Designing an antibody against Eubacterium thiamine diphosphokinase

The starting design is an antibody Fv that sits across a helix and the neighbouring strands and loops of its target, thiamine diphosphokinase from Eubacterium. All structures and effects on binding described here are a prediction model's plausible guesses, not measurements.

Target sequence: MLSVERAVESGYNEIEIFGGTGGRIDHTVANFQTMLWASKQNVKIKMTDKNHVYFMITNDTLEIKGKDGADLSVFAFGGDAKGVTIKGGKYQAENVTLTMDNPTAVSNSFIGKKVRISVESGSLLVIAAK

Starting design: VH: EVQLVQSGAEVKKPGSSVKVSCKASGGSFSNALVSWVRQAPGQGLEWMGGILIIFNVTNYAQKFQGRVTITADESTSTAYMELSSLRSEDTAVYYCARVEQSGNKEKVSWGQGTLVTVSS VL: NFMLTQPHSVSESPGKTVTISCTRSSGSIGGYFVYWYQQRPGSAPTTVIYRYTERPSGVPDRFSGSIDSSSNSASLTISGLKTEDEADYYCQSASGSDNLRVFGGGTKLTVL

The predicted pose of the binder on its target:
């Protein structure tokens, strides 16, 4: 199975999780933790499996496009994320705070245009369905 | 505390290659970012590239793309930088720098530097 | 590509405060962390500030870092200057396109 890139930003280092069925949830959590640390070192990681693309951004802006109707989820990771703005998806958010302390994620979807996701302070895990 | 010990000074001819090692003692090797930075005589610091060891992710400055290779050997806790097709302009001190997470802080270490002289 | 511009030199008397600027030519200063390095003559660099404002263990609290989005710059501030602070100081940041990392040109601090 081939990875499909959906990010429009260059400079991301792509890592394929084989088969999209990589299986181990504990490895997935560990990978997100490493992506968080890497983002704080100015090392941008894009992780891809069969069904999803994963990004971690810290004090940064991400622009991505996806298939119309595909799911897009945005989570605070490693702490509270402040100044979160999401534009170009089905739902807009402007200067909101996301907390890490529960599964209440900002659920969104692509609507045929680029989605711009930014955070002023903190980190976001961004998950885009293929 | 992590210490980085680099290989010794080298004198090289133009057109040859050099491979500089950077051995870490202490710390967690796999959750580290190792960068290579050089400094020509009388000049400032220049970033060459780096490796995020756990994912084996390498990035190179565009200036060195195609001439530089950065690797790591987890079994010996050693990172390497190899620079090929050497020119006299490559005469510099080459540093490794290592960053790792330690609790809520970063541990940052620099190697002592390796002088590479390129002369005919 | 982008550049980080630092003053070539700054000087100040012992006990006083100096600020060294690092101005980013394109892209936001807040987009990628800024690091500060000290290099005394004949020595390897050491890191004095990471991630804009944080100090590694062993770095005195008279070293502080900041950013200013309006001027698109980062600053290293050294208060209570000591003669041992005389060194070259470099800032560093990155760009997401092409994984480019850039050092500023360096600032020679003289403590008179």
């Amino acid at each position: 199975m081939l990875s499909v890139e959906r990010a429009v930003e260059s400079g991301y280092n792509e890592i394929e999780i084989f088969g999209g069925t990589g299986g181990r949830i504990d490895h997935t959590v560990a990978n997100f933790q490493t992506m968080l640390w890497a983002s704080k070192q100015n090392v941008k990681i894009k992780m891809t499996d069969k069904n999803h693309v994963y990004f971690m951004i810290t004090n940064d802006t991400l622009e991505i496009k996806g298939k119309d109707g595909a799911d897009l989820s945005v989570f605070a990771f490693g702490g509270d994320a402040k100044g979160v703005t999401i534009k170009g998806g089905k739902y807009q958010a402007e200067n909101v705070t996301l907390t890490m302390d529960n599964p209440t994620a900002v659920s969104n979807s692509f609507i045929g245009k680029k989605v711009r996701i930014s955070v002023e302070s903190g980190s976001l895990l961004v998950i885009a369905a293929k | 505390e992590v210490q980085l010990v680099q290989s010794g000074a080298e004198v090289k001819k133009p057109g040859s290659s050099v491979k500089v090692s950077c051995k870490a003692s202490g710390g967690s090797f796999s959750n580290a970012l190792v960068s290579w930075v050089r400094q020509a005589p009388g000049q400032g610091l220049e970033w060459m590239g780096g490796i995020l060891i756990i994912f084996n992710v390498t990035n190179y400055a565009q200036k060195f793309q195609g001439r530089v290779t950065i690797t790591a050997d987890e079994s010996t806790s050693t990172a390497y930088m190899e620079l090929s097709s050497l020119r006299s302009e490559d005469t510099a001190v080459y540093y490794c720098a290592r960053v790792e997470q330690s609790g809520n802080k970063e541990k940052v270490s620099w190697g002592q530097g390796t002088l590479v002289t390129v002369s005919s | 590509n982008f550049m980080l511009t630092q003053p070539h030199s700054v000087s100040e008397s012992p006990g006083k405060t100096v600020t060294i600027s690092c101005t980013r030519s394109s892209g936001s200063i807040g987009g990628y962390f800024v690091y500060w390095y000290q290099q005394r003559p004949g020595s390897a660099p050491t890191t004095v500030i990471y991630r804009y404002t944080e100090r590694p263990s062993g770095v005195p609290d008279r070293f502080s870092g900041s950013i200013d989005s309006s001027s698109n710059s980062a600053s290293l501030t050294i208060s209570g200057l000591k003669t041992e602070d005389e060194a070259d100081y470099y800032c560093q940041s990155a760009s997401g396109s092409d994984n480019l990392r850039v050092f500023g040109g360096g600032t020679k601090l003289t403590v008179l």

Numbering runs sequentially along each chain, and antibody residues are marked heavy or light. Heavy Leu33, Leu52 and Gln101 gather around target Trp37, while heavy Phe55 rests on a largely hydrophobic patch of target Ile15, Thr34, Ile45 and Met47. A more polar stretch, target Lys40, Gln41 and Asn42, forms hydrogen bonds with heavy Glu106 and light Phe33, Tyr35 and Arg101. Each mutant is made from and compared with the reference, the best design so far.

Q: How does heavy Ile54Gln/Val57His compare with the starting design?

A: It ranks lower and is set aside. Heavy Val57 lies against target Asn13 and Ile15, while heavy Ile54 only grazes target Thr34. The mutant has no reliable pose, but more polar side chains may suit the edge of this hydrophobic patch poorly.

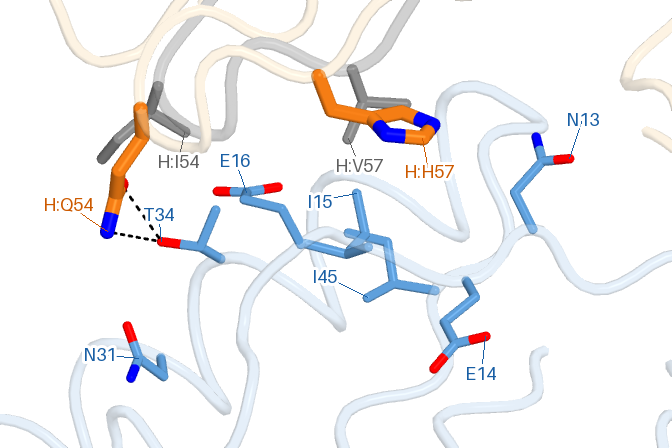
Heavy Ile54Gln/Val57His near target Asn13, Ile15 and Thr34, with old side chains gray, new ones orange and target residues blue. These views use one predicted model apiece and draw its polar contacts as dashes; the text follows the consensus of the predictions, so the two can differ.

Q: What happens with heavy Ala32Ser and light Phe33Trp?

A: The mutant underperforms in silico, so the reference stands. Heavy Ala32 hardly reaches target Trp37, whereas light Phe33 contacts target Lys40 and Thr58 and hydrogen-bonds through its backbone to target Asn42. Tryptophan may be too bulky there, though the new contacts are uncertain.

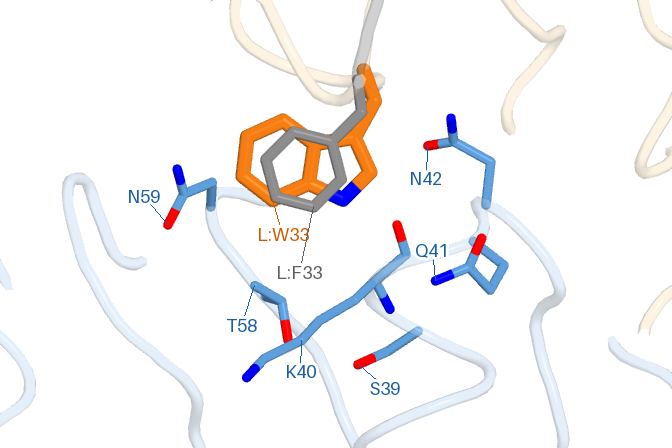
Light Phe33Trp beside target Lys40, Asn42 and Thr58.

Q: How does light Phe33Tyr/Leu100Ser fare?

A: It ranks higher and becomes the reference. Light Tyr33 keeps the contact with target Lys40 and the backbone bond to target Asn42. Light position 100 makes no lasting contact as either residue, but neighbouring light Asn99 gains a hydrogen bond to the backbone of target Gly11. The loop may settle differently, although neither mutation can be credited alone.

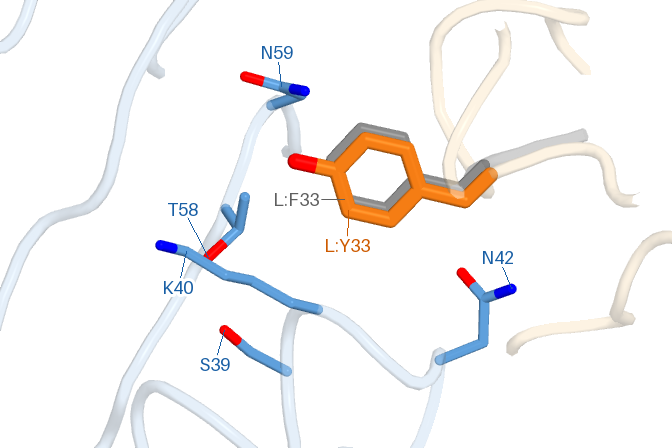
Light Phe33Tyr beside target Lys40, Asn42 and Thr58.

Q: What is the effect of light Ala94Ser/Arg101Gly?

A: This pair ranks far lower and is dropped. Both original residues touch target Asn42, and light Arg101 hydrogen-bonds to the backbone of target Gln41 and Asn42. The mutant cannot be placed reliably, but glycine has no side chain to supply those bonds and may also loosen the loop.

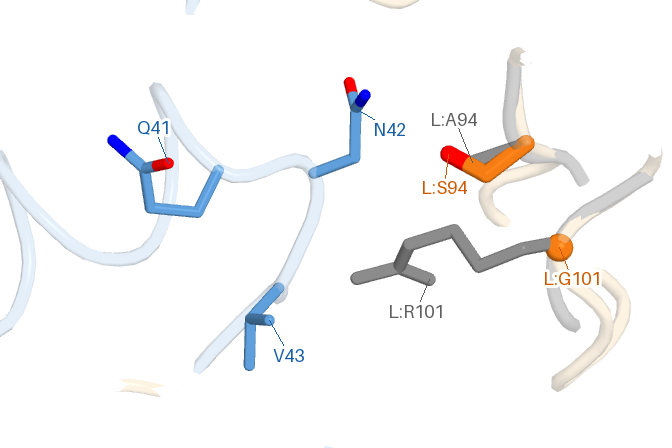
Light Ala94Ser/Arg101Gly laid onto the reference pose, near target Gln41, Asn42 and Val43.

Q: Where does heavy Asn59His/Glu106His rank?

A: Far lower than the reference, which stays. Heavy Asn59 hydrogen-bonds to target Asn13, and heavy Glu106 to target Gln41. Histidine rings may not reproduce the geometry of those bonds, though there is no dependable pose to confirm this.

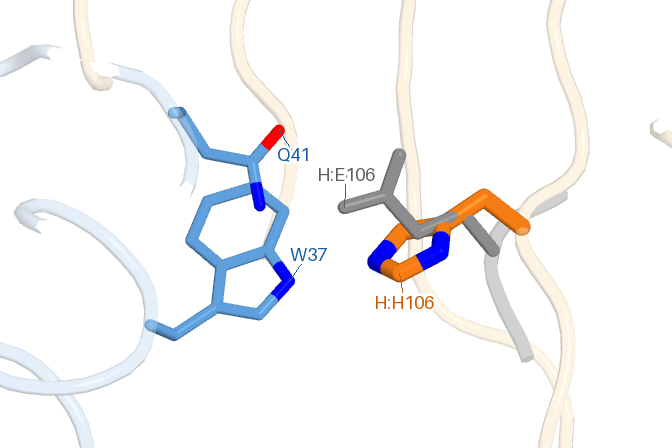
Heavy Glu106His beside target Trp37 and Gln41.

Q: What about heavy Gln101Ile with light Tyr33Trp?

A: It underperforms badly in silico and is not kept. In the reference, heavy Gln101 leans on target Trp37 and light Tyr33 on target Lys40; the mutant's arrangement is unresolved. Tryptophan at light position 33 again accompanies a loss, which fits a size limit without proving one.

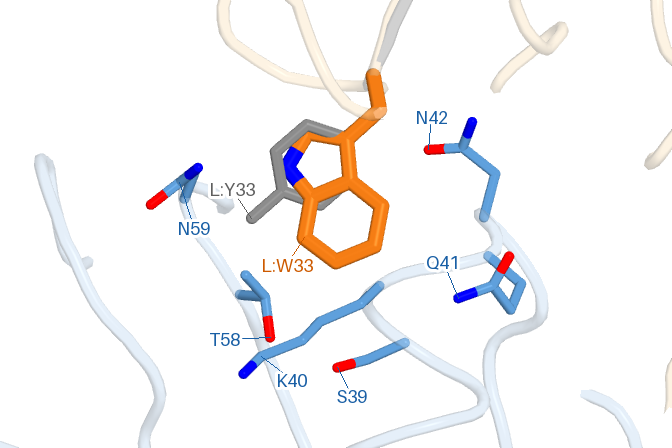
Light Tyr33Trp laid onto the reference pose, near target Lys40, Asn42 and Thr58.

Q: How does heavy Glu106Asp do on its own?

A: It outperforms the reference in silico and replaces it. Like glutamate, aspartate hydrogen-bonds to target Gln41, but it also rests against target Trp37 and hydrogen-bonds to it. The charge is unchanged, so the shorter side chain probably places the carboxylate better for the indole NH.

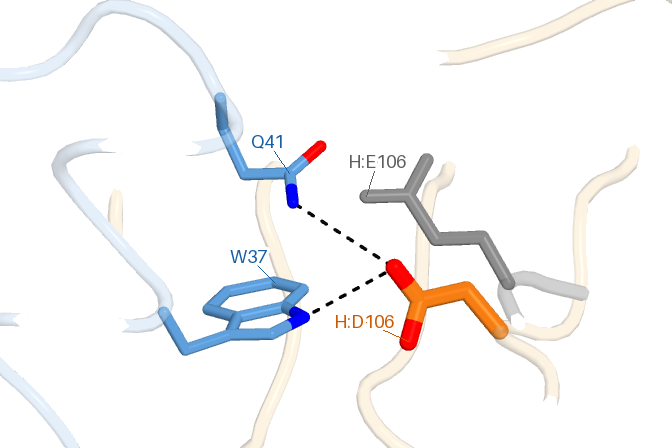
Heavy Glu106Asp beside target Trp37 and Gln41.

Q: What follows from heavy Asp106Gly with light Ser97Val?

A: The mutant ranks far lower and is discarded. Light Ser97 only brushes target Ser10 and Gly11, while heavy Asp106 bonds to target Trp37 and Gln41. Losing the carboxylate seems the likelier cause, but no trustworthy pose emerges.

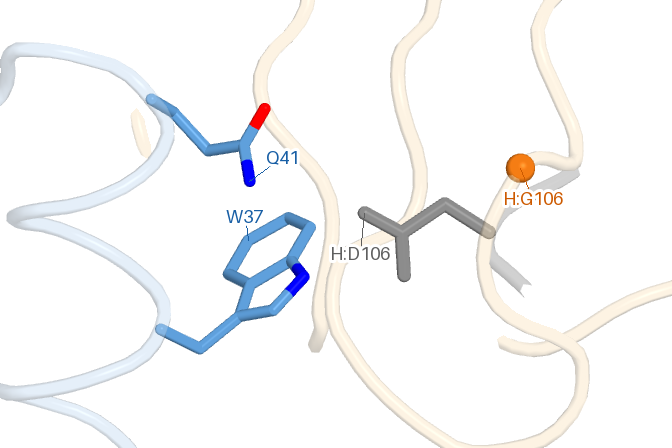
Heavy Asp106Gly laid onto the reference pose, beside target Trp37 and Gln41.

Q: How do heavy Val57Trp and light Ala94Leu fare together?

A: They underperform in silico by a wide margin, leaving the reference in place. Heavy Val57 already meets target Asn13 and Ile15, and light Ala94 meets target Asn42. Larger side chains may crowd these sites, although the mutant's placement is uncertain.

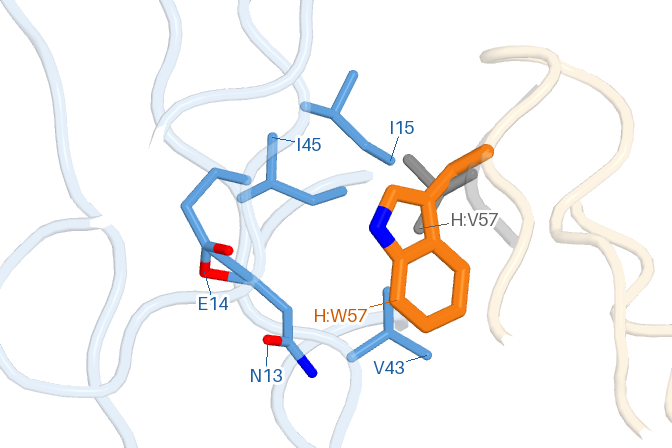
Heavy Val57Trp near target Asn13, Ile15 and Ile45.

Q: What happens with heavy Gln101Leu and light Gly30Pro?

A: The mutant ranks lower and is not carried forward. Leucine contacts target Trp37, as glutamine does. Light Gly30 has a backbone hydrogen bond to target Asn59, whereas proline only skims that residue. Proline's rigid backbone may suit this loop poorly, but leucine could also contribute.

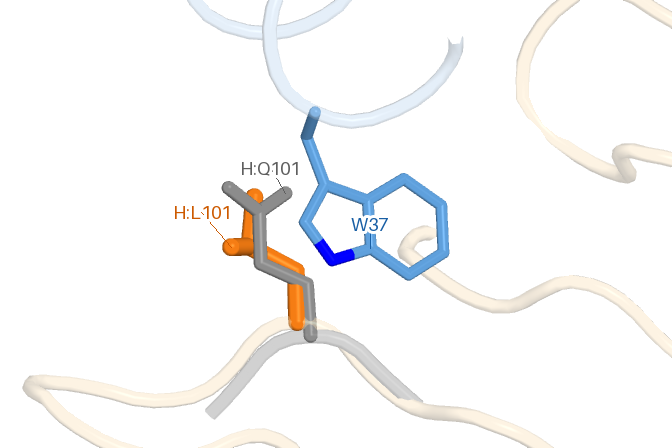
Heavy Gln101Leu beside target Trp37.

Q: Where does light Gly30Leu/Gly96Glu rank?

A: About level with the reference, which is retained. The backbone bond to target Asn59 disappears here too, so it seems dispensable. Light Gly96 grazes target Ser10, Gly11 and Lys44, while glutamate brings a like charge near target Asp60. A new contact between light Tyr32 and target Lys44 may offset any cost.

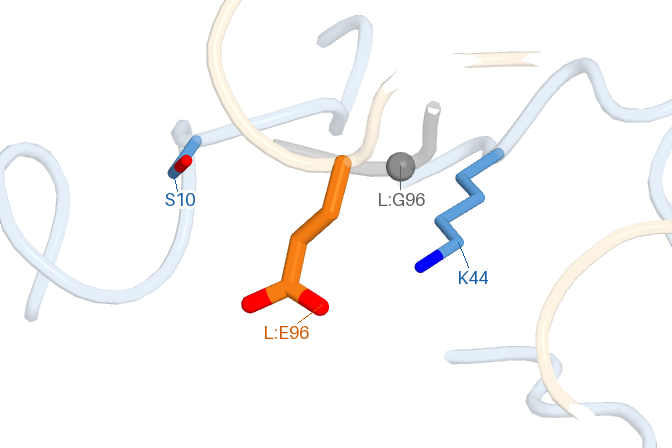
Light Gly96Glu near target Ser10 and Lys44.

Q: What does light Gly96Asp do alone?

A: It ranks about the same, and the reference is unchanged. Like glycine, aspartate scarcely reaches target Ser10 and Gly11, and light Tyr32 again picks up target Lys44. This peripheral position appears to tolerate an acid without benefiting from it.

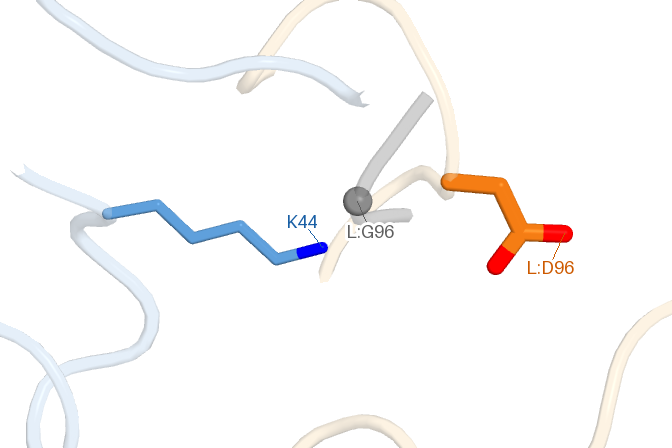
Light Gly96Asp near target Lys44.

Q: How does light Tyr32His/Arg101Met compare?

A: It underperforms in silico and is dropped. Light Tyr32 rests on target Asn42, which histidine barely reaches. Methionine still contacts target Asn42 but cannot make arginine's hydrogen bonds to the target backbone. Heavy Val57 gains a contact with target Ile45, apparently too little to compensate. Together with the glycine mutant, this suggests that light position 101 needs hydrogen-bond donors as well as bulk.

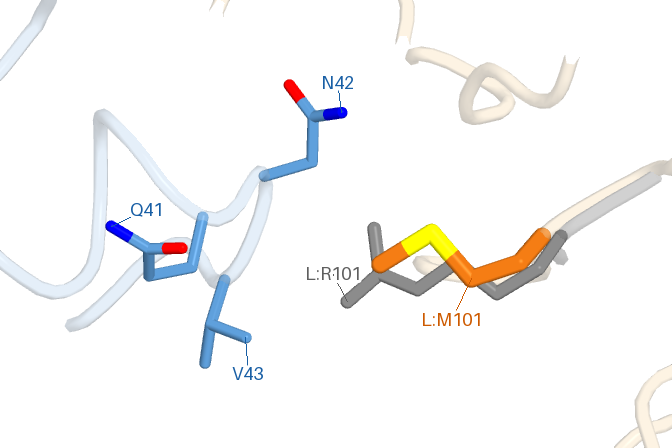
Light Arg101Met beside target Gln41, Asn42 and Val43.

Q: What is the effect of light Tyr33Trp/Ser100Gly?

A: The mutant ranks far lower, so the reference stays. The antibody shifts: light Trp33 contacts target Trp37, Lys40 and Gln41 without tyrosine's backbone bond to target Asn42, and light Gly100 now brushes that asparagine. Some contacts appear elsewhere, but heavy Asn59 loses its bond to target Asn13 and heavy Asp106 no longer rests on target Trp37. The larger ring may be pushing the interface out of register.

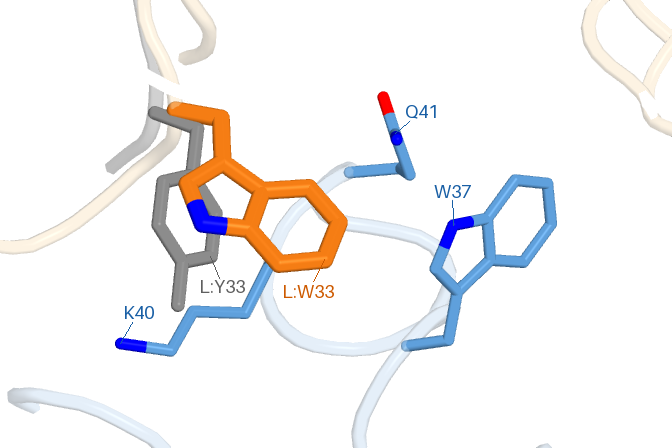
Light Tyr33Trp near target Trp37, Lys40 and Gln41, with the old binder laid onto the new pose.

Q: How do heavy Gln101Pro and light Gly31Arg fare?

A: They outperform the reference in silico, and both are carried forward. Proline preserves the contact with target Trp37. Where light Gly31 only skims target Thr58 and Asn59, arginine hydrogen-bonds to the backbone of target Asn59 and forms a salt bridge with target Asp60. Heavy Leu33 also gains contact with target Trp37, and light Ser97 a backbone bond to target Ser10. Charge pairing is a plausible explanation, though proline may help by shaping its loop.

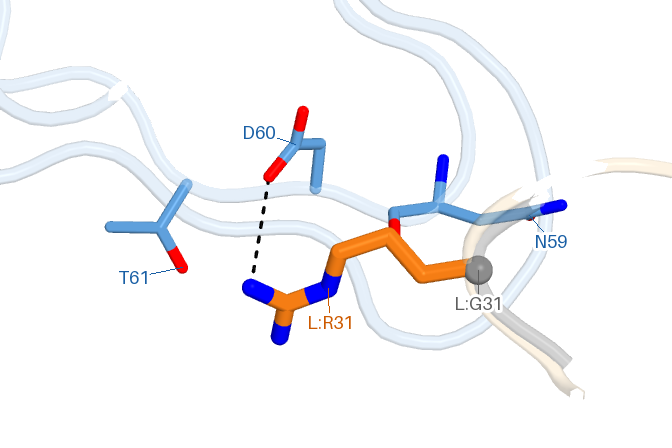
Light Gly31Arg beside target Asn59, Asp60 and Thr61.

Q: What about heavy Val99Ile with light Tyr35Leu?

A: This mutant ranks higher and becomes the reference. Isoleucine, like valine, lies against target Trp37, and its extra carbon may improve the fit. Light Leu35 has no steady contact, giving up tyrosine's hydrogen bonds to target Gln41 and the backbone of target Lys40. Heavy Asp106 also loses its bond to target Gln41, as does light Gly30 to target Asn59. The contacts alone do not explain the gain.

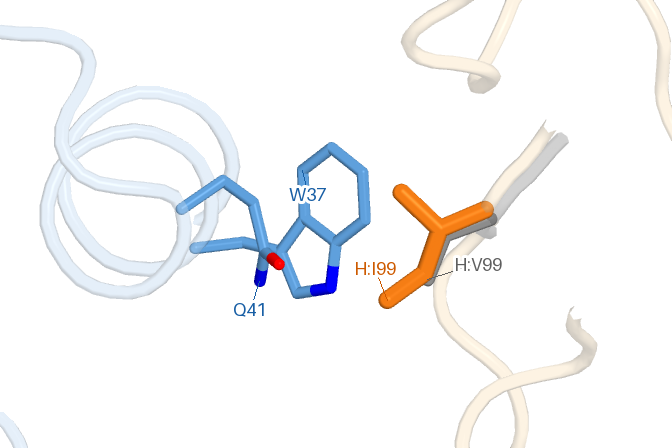
Heavy Val99Ile near target Trp37 and Gln41.

That mutant is the best design overall, ranking far higher than the start with a confidently predicted interface. It carries heavy Val99Ile/Gln101Pro/Glu106Asp and light Gly31Arg/Phe33Tyr/Tyr35Leu/Leu100Ser.

Final design: VH: EVQLVQSGAEVKKPGSSVKVSCKASGGSFSNALVSWVRQAPGQGLEWMGGILIIFNVTNYAQKFQGRVTITADESTSTAYMELSSLRSEDTAVYYCARIEPSGNKDKVSWGQGTLVTVSS VL: NFMLTQPHSVSESPGKTVTISCTRSSGSIGRYYVLWYQQRPGSAPTTVIYRYTERPSGVPDRFSGSIDSSSNSASLTISGLKTEDEADYYCQSASGSDNSRVFGGGTKLTVL

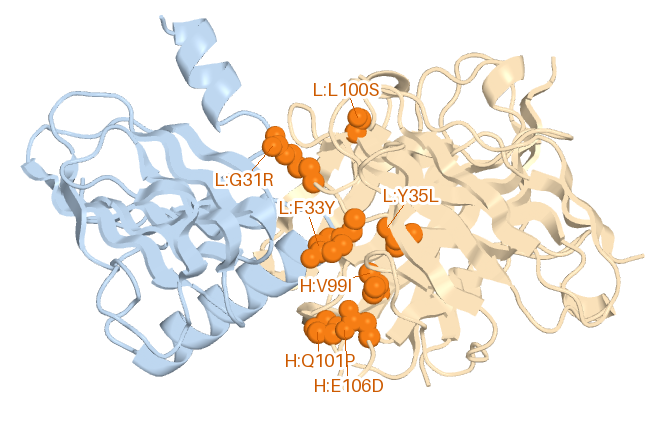
The whole final complex, with the target pale blue, the binder pale orange and side chains that differ from the start as orange spheres.

Against this target, the predictions favor nonpolar side chains around target Trp37, supplied by heavy Leu33, Leu52, Ile99 and Pro101, together with a short acid, heavy Asp106, the only improvement tested alone. Heavy Phe55 and a compact heavy Val57 cover the patch around target Ile15, while heavy Asn59 hydrogen-bonds to target Asn13. On the light chain, they favor Arg101 bonding to the backbone of target Gln41 and Asn42, a small light Ala94 beside it, light Tyr33 against target Lys40, and light Arg31 paired with target Asp60.

The changes to avoid are inferred from paired mutations: tryptophan at light 33, larger residues at heavy 57 or light 94, and loss of the acid at heavy 106 or the arginine at light 101. Acids at light 96 bring no predicted benefit, and the hydrogen bonds of light Tyr35 and Gly30 appear expendable.